# Replacing side chains in a minibinder against HisP

HisP is the ATP-binding subunit of a bacterial histidine transporter. The site here is a largely hydrophobic set of beta strands with neighboring helices and loops. The 63-residue minibinder lays one strand between two target strands, pairing with both backbones, and rests two helices on the adjacent surface.

Target sequence, which may cover only part of the protein: MADKKQLQLLRTRLTMVFQHFNLWSHMTVLENVMEAPVQVLGLGKQEARQRAERYLDKVGIDQRARAKYPAHLSGGQQQRVSIARALAMEPEVLLFDEPTSALDPELVGEVLRIMQQLAEEGKTMVVVTHEMEFARHVSNQVIFLHQGLIEEQGPPAQLFDNPQSPRLRQFLSGALK

Starting binder: MSKKIKVVSIIFADEGISLAELNPEQLKRLLARVLSRILGDDPEEVVEEIMEHLRERQEEENQ

All structures and outcomes below are computed predictions, with no experimental testing behind them. Each trial modifies the working design, meaning the best so far, and is compared with it. Replacements are always in the binder.

## 1. Isoleucine 10 to glutamate, isoleucine 11 to alanine

Both sit in the binder's strand. Ile10 touches target Val126, Val128 and Leu145, while Ile11 faces target Met132, Val142, Phe144 and Phe171. The pair is computed to be strongly unfavorable, and no reliable complex emerges. Burying a charge and removing hydrophobic bulk are both plausible causes.

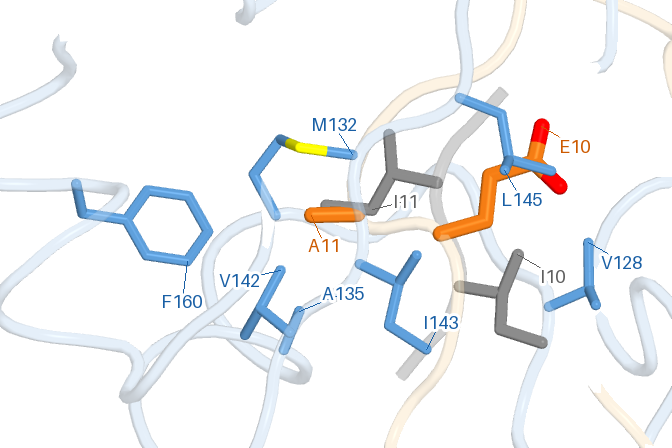
Isoleucine 10 to glutamate and isoleucine 11 to alanine, with old side chains gray, new ones orange, and target residues including Val128, Met132 and Leu145 blue. The close-ups each come from a single predicted structure, whose polar contacts are dashed; the discussion ignores those that don't recur across predictions.

## 2. Valine 7 to lysine, histidine 53 to methionine

Strand residue Val7 nestles among target Ala119, Met125, Val138 and Ser139, and His53, in the second helix, meets target Met16 and Phe18. Computed binding is about unchanged, so neither replacement is kept. The binder shifts: Lys7 lies against target Thr124, Met53 meets target Leu14 and Met16, and binder Val8 takes over part of Val7's packing, which may compensate.

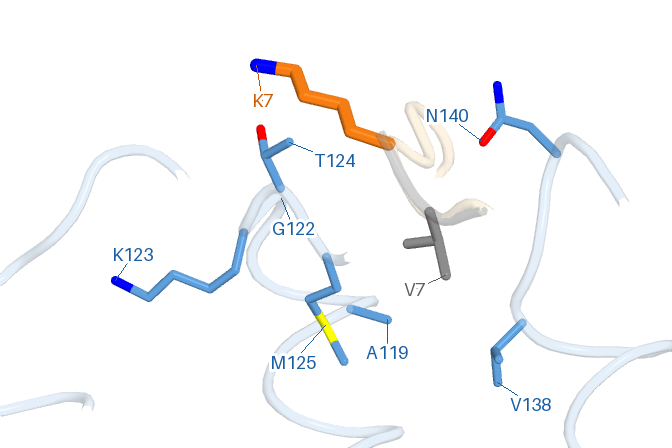
Valine 7 to lysine, with target Ala119, Thr124 and Met125.

## 3. Serine 9 to valine

Ser9, in the strand, touches target Ala135 and hydrogen-bonds to target Ser139. The replacement is predicted to be neutral and is dropped. Valine gives up that bond but reaches target Phe134, possibly an even trade of polar for nonpolar contact.

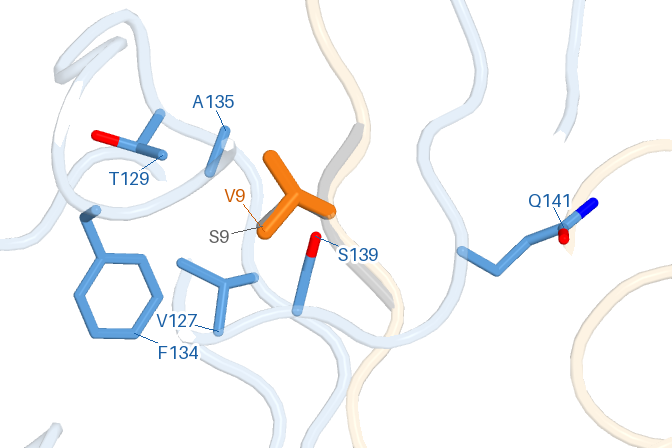
Serine 9 to valine, with target Phe134, Ala135 and Ser139.

## 4. Glutamate 15 to valine

Glu15 lies in the loop after the strand, without lasting target contact. Computed binding holds level, and glutamate stays. Valine finds no stable partner either, which probably explains the indifference.

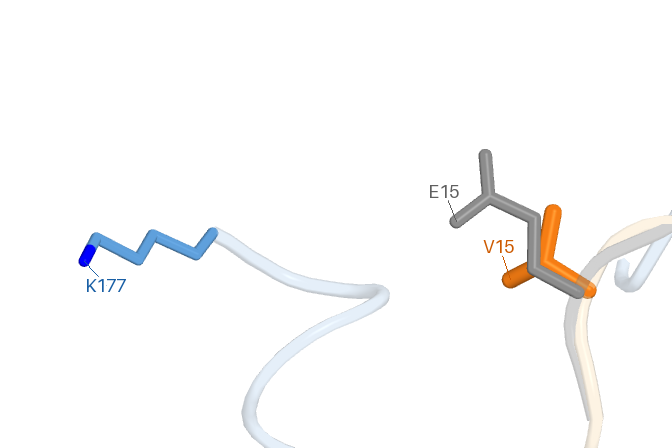
Glutamate 15 to valine, with target Lys177.

## 5. Isoleucine 10 to tryptophan

Ile10 rests on target Val126, Val128 and Leu145. This variant is predicted to bind worse. Tryptophan keeps those neighbors and adds target Ile143, but Arg33 and Val34 in the binder's first helix lose touch with target Ile150 and Val126, respectively. The large ring may crowd that helix away.

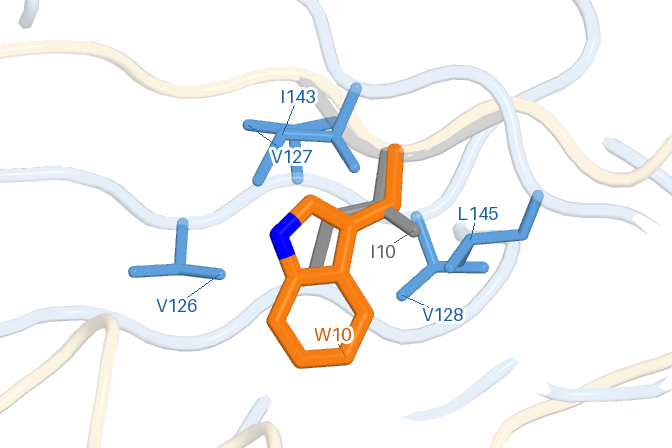
Isoleucine 10 to tryptophan, with target Val126, Val128, Ile143 and Leu145.

## 6. Lysine 6 to leucine, isoleucine 11 to tryptophan

Lys6, just before the strand, hydrogen-bonds to the backbone of target Gly122, and its own backbone bonds to target Met125 and Asn140. Ile11 occupies the pocket around target Val142 and Phe171. The result is a large predicted loss, with no dependable placement of the binder. Tryptophan may overfill the pocket, though the effect of losing lysine cannot be separated out.

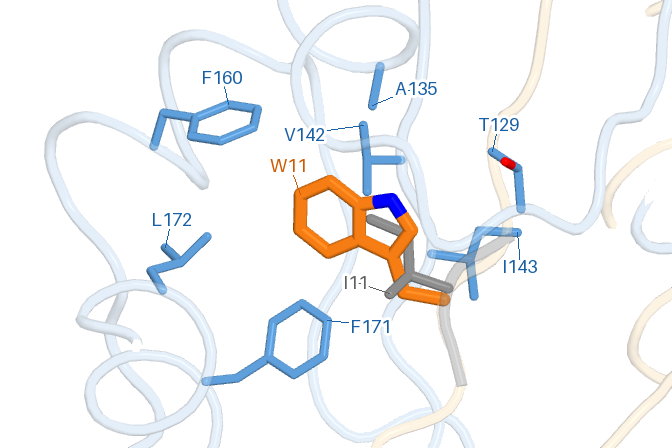
Isoleucine 11 to tryptophan, with target Val142, Phe160 and Phe171.

## 7. Glutamate 61 to alanine

Glu61, near the end of the second helix, has no persistent target partner. Predicted binding is essentially the same, and the working design stands. Alanine also stays clear of the target, so little seems to be at stake.

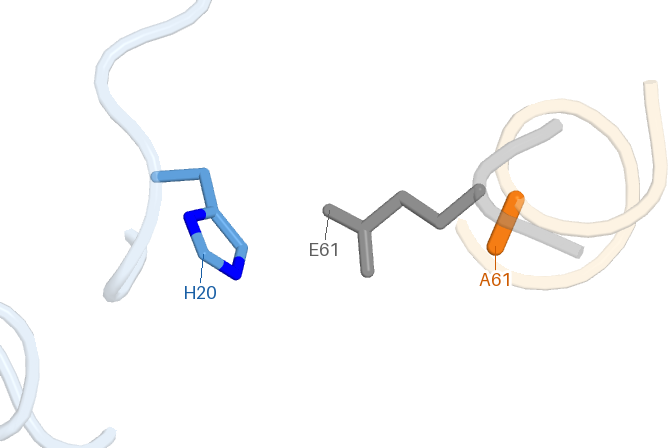
Glutamate 61 to alanine, with target His20.

## 8. Glutamine 26 to leucine

Gln26, in the first helix, hydrogen-bonds to the backbone of target Gln147 and touches target Gly148. There is no clear predicted gain or loss, so glutamine remains. Leucine lies against target Gly148 and Leu149, perhaps making up for the missing bond.

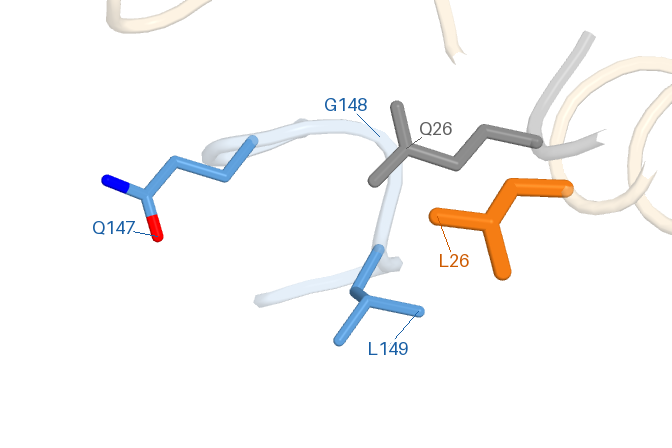
Glutamine 26 to leucine, with target Gln147, Gly148 and Leu149.

## 9. Leucine 19 to alanine, leucine 39 to alanine

Loop residue Leu19 contacts target Leu95, Asp97 and Val128, while Leu39, in the first helix, grazes target Arg13, Glu92 and Val93. Computed binding goes down. Ala19 only brushes target Asp97 and Val128, and Ala39 has no regular contact. Lost hydrophobic packing is the likely cost, although either position could contribute.

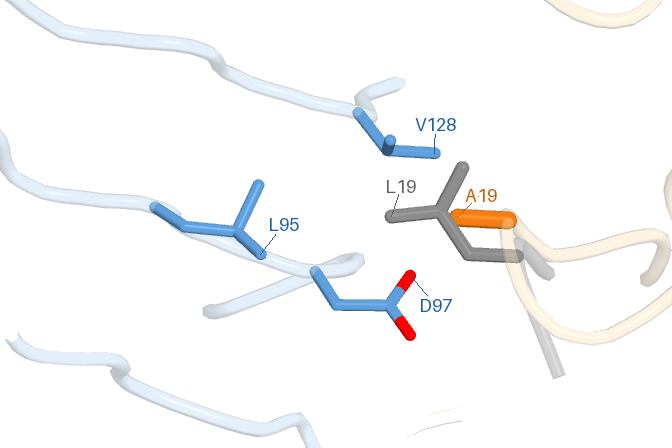
Leucine 19 to alanine, with target Leu95, Asp97 and Val128.

## 10. Isoleucine 10 to tryptophan, phenylalanine 12 to asparagine

Ile10 and Phe12 share a face of the strand, both touching target Val128 and Leu145. The combination is computed to be unfavorable. Asn12 keeps a backbone hydrogen bond to target His130 but loses the ring's packing. Trp10 retains isoleucine's contacts, yet binder Val34 again leaves target Val126. Tryptophan alone already gives a predicted loss, so asparagine's share is uncertain.

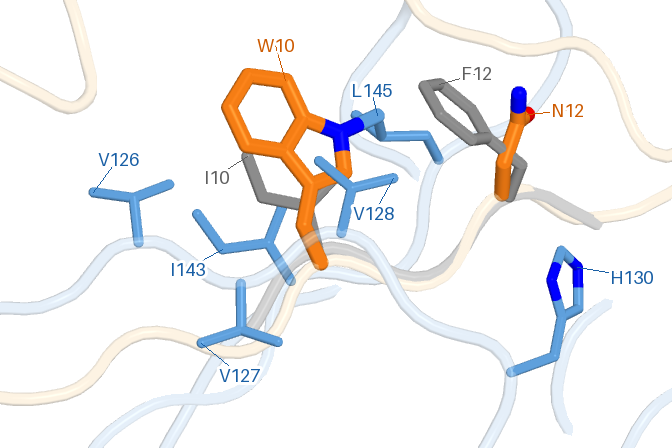
Isoleucine 10 to tryptophan and phenylalanine 12 to asparagine, with target Val126, Val128, His130 and Leu145.

## 11. Valine 7 to phenylalanine, glutamate 49 to leucine

Val7 fills the space by target Ala119 and Met125, and Glu49, in the second helix, leans on target Arg11. The variant is predicted to bind worse. Phe7 additionally reaches target Val127 and Phe134, Leu49 switches to target Leu10, and binder Val46 loses target Leu14. Crowding at the strand or a disturbed helix could outweigh the added contacts.

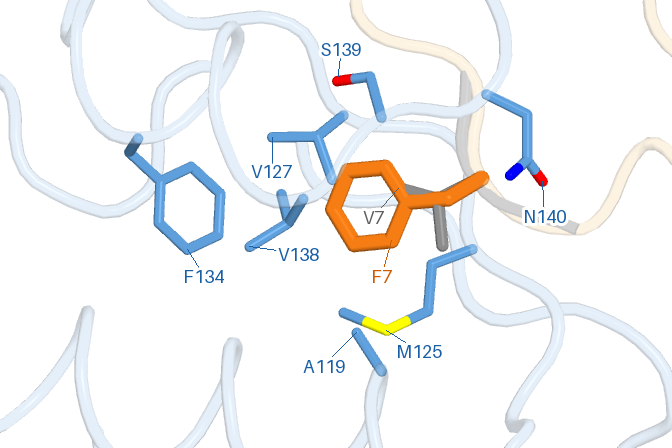
Valine 7 to phenylalanine, with target Ala119, Met125, Val127 and Phe134.

## 12. Alanine 13 to serine, leucine 22 to isoleucine

In the loop, Ala13 touches target Phe144 and His146, and Leu22 skims target Gly148. Computed binding hardly moves, and neither replacement is adopted. Ser13 adds hydrogen bonds to the target's His146 and Leu145 backbone, while Ile22 remains peripheral. Contacts lost along the binder's first helix may cancel any benefit.

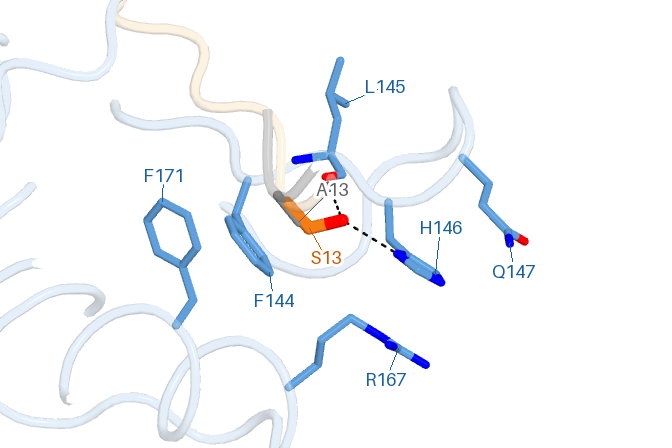
Alanine 13 to serine, with target Phe144, Leu145 and His146.

## 13. Phenylalanine 12 to leucine, histidine 53 to glutamate

Phe12 covers target Val128 and Leu145, and His53 sits against target Met16 and Phe18. Computed binding goes up, and both replacements enter the working design. The new side chains keep those partners, and Glu53 also reaches target Leu9. Leucine may fit the aliphatic patch more comfortably, or glutamate may suit the helix better, but neither is tested alone.

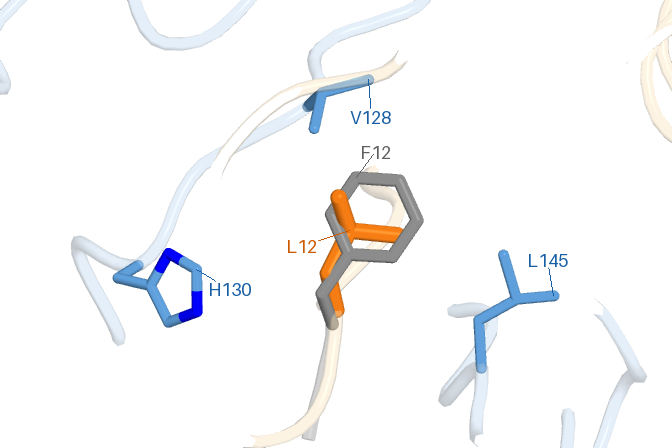
Phenylalanine 12 to leucine, with target Val128, His130 and Leu145.

## 14. Valine 7 to asparagine

Val7 packs beside target Ala119 and Met125 while its backbone pairs with target Asn140 and Gln141. The replacement brings a predicted loss. The binder shifts, placing Asn7 against target Thr124 and pairing its backbone with target Met125. A polar amide probably suits valine's pocket poorly. The lysine variant in trial 2 shifts similarly without a predicted penalty, however, so movement alone is not the explanation.

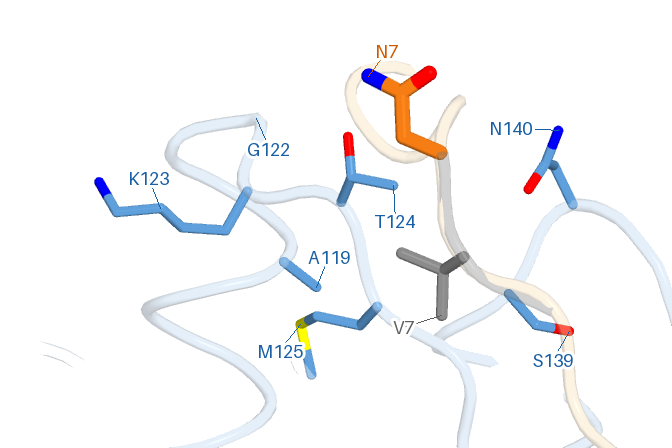
Valine 7 to asparagine, with target Ala119, Thr124, Met125 and Asn140.

## 15. Isoleucine 38 to leucine

Ile38, in the first helix, rests on target Thr124. The variant is predicted to bind better and becomes the working design. Leu38 touches the same residue, while binder Leu35 moves from target Leu14 to Val93 and some packing elsewhere lapses. The contacts offer no clear explanation, though leucine's greater helix propensity may help.

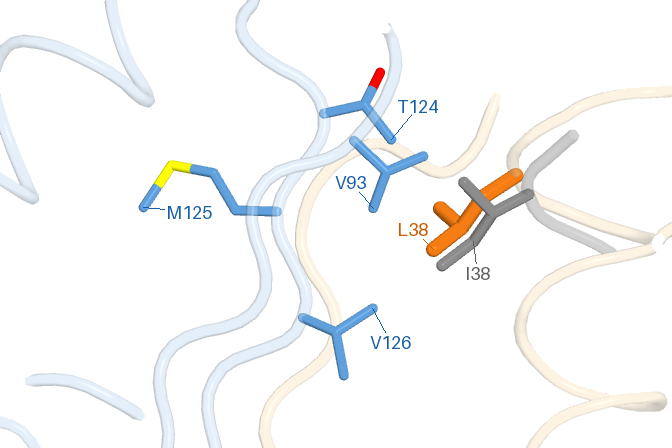
Isoleucine 38 to leucine, with target Val93, Thr124 and Val126.

## 16. Arginine 57 to glutamate

Arg57, in the second helix, lies against target Phe18. The charge reversal is computed to be neutral and is not carried forward. Glu57 preserves that contact and hydrogen-bonds to target Asn22, while binder Glu61 bonds to target His20. Such bonds may gain little where water competes for them.

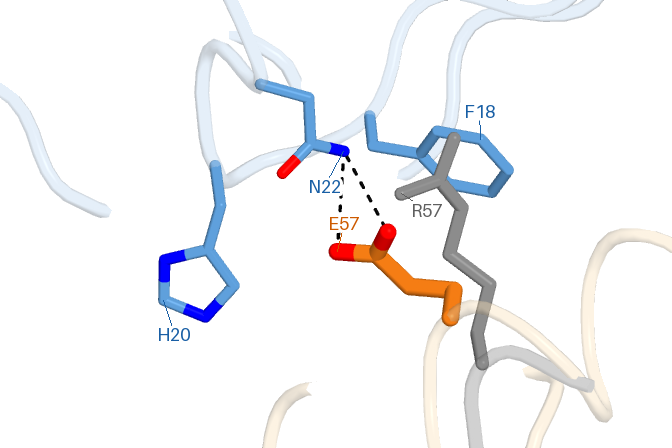
Arginine 57 to glutamate, with target Phe18, His20 and Asn22.

## 17. Isoleucine 10 to threonine, glutamate 15 to proline

Ile10 spans target Val126, Val128 and Leu145, and in the current working design Glu15 touches target His130. Computed binding goes down sharply. Thr10 keeps the backbone pairing and target Leu145 but loses the valines, while Pro15 scarcely reaches target His130. Threonine is probably too small and polar here, and proline may also strain the loop.

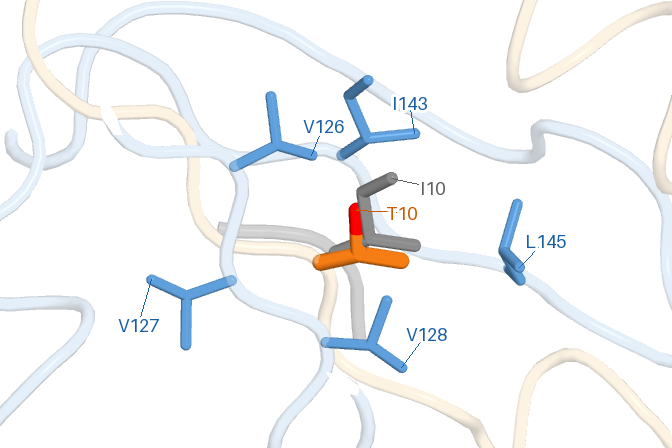
Isoleucine 10 to threonine, with target Val126, Val128 and Leu145.

## 18. Valine 7 to asparagine

With binder Leu38 now present, Val7 contacts target Ala119, Met125 and Ser139. The replacement is computed to be strongly unfavorable. Asn7 again moves to target Thr124, and the shifted binder loses Lys6's hydrogen bond to target Gly122. The same polar mismatch seems likely, though the contacts do not show why the penalty is larger.

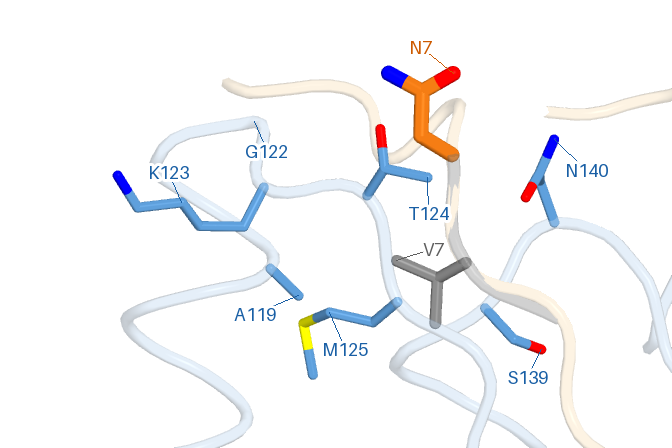
Valine 7 to asparagine, with target Gly122, Thr124, Met125 and Ser139.

## What this target wants from a binder

The best design comes from trial 15 and carries phenylalanine 12 to leucine, isoleucine 38 to leucine and histidine 53 to glutamate. It is predicted to bind far better than the start, with a confidently modelled interface.

Final binder: MSKKIKVVSIILADEGISLAELNPEQLKRLLARVLSRLLGDDPEEVVEEIMEELRERQEEENQ

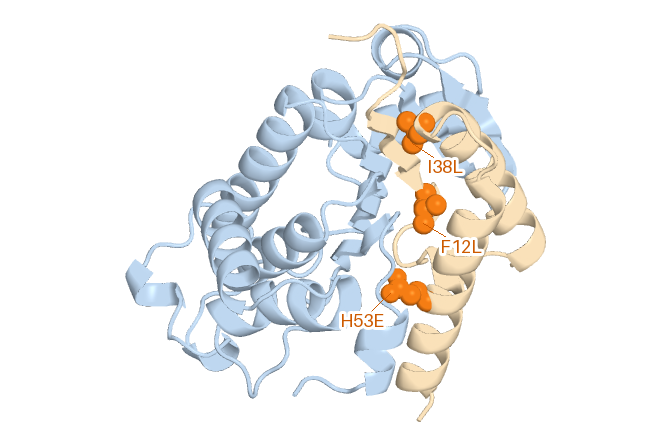
The final complex, with the target pale blue, the binder pale orange and side chains that differ from the start as orange spheres.

The predictions favor a binder whose residues 6 to 13 hydrogen-bond along the target's strands and present medium-sized hydrophobic side chains. That means valine at 7 for target Ala119 and Met125, and isoleucine at 10 for target Val126, Val128 and Leu145. Isoleucine at 11, facing target Val142 and Phe171, and leucine at 19 also look worth keeping, although both are changed only in paired trials.

Around that core, the predictions favor leucine at binder position 38, and leucine at 12 together with glutamate at 53. Positions 9, 15, 26, 57 and 61 each tolerate a single replacement without a predicted gain.

The computed results argue against asparagine at 7 and tryptophan at 10. Paired trials also cast doubt on polar residues at 10, alanine or tryptophan at 11, and phenylalanine at 7. Extra contacts or hydrogen bonds do not reliably improve predicted binding, and the favored side chains appear to be those that fill the hydrophobic sites while leaving the binder's strand and helices seated.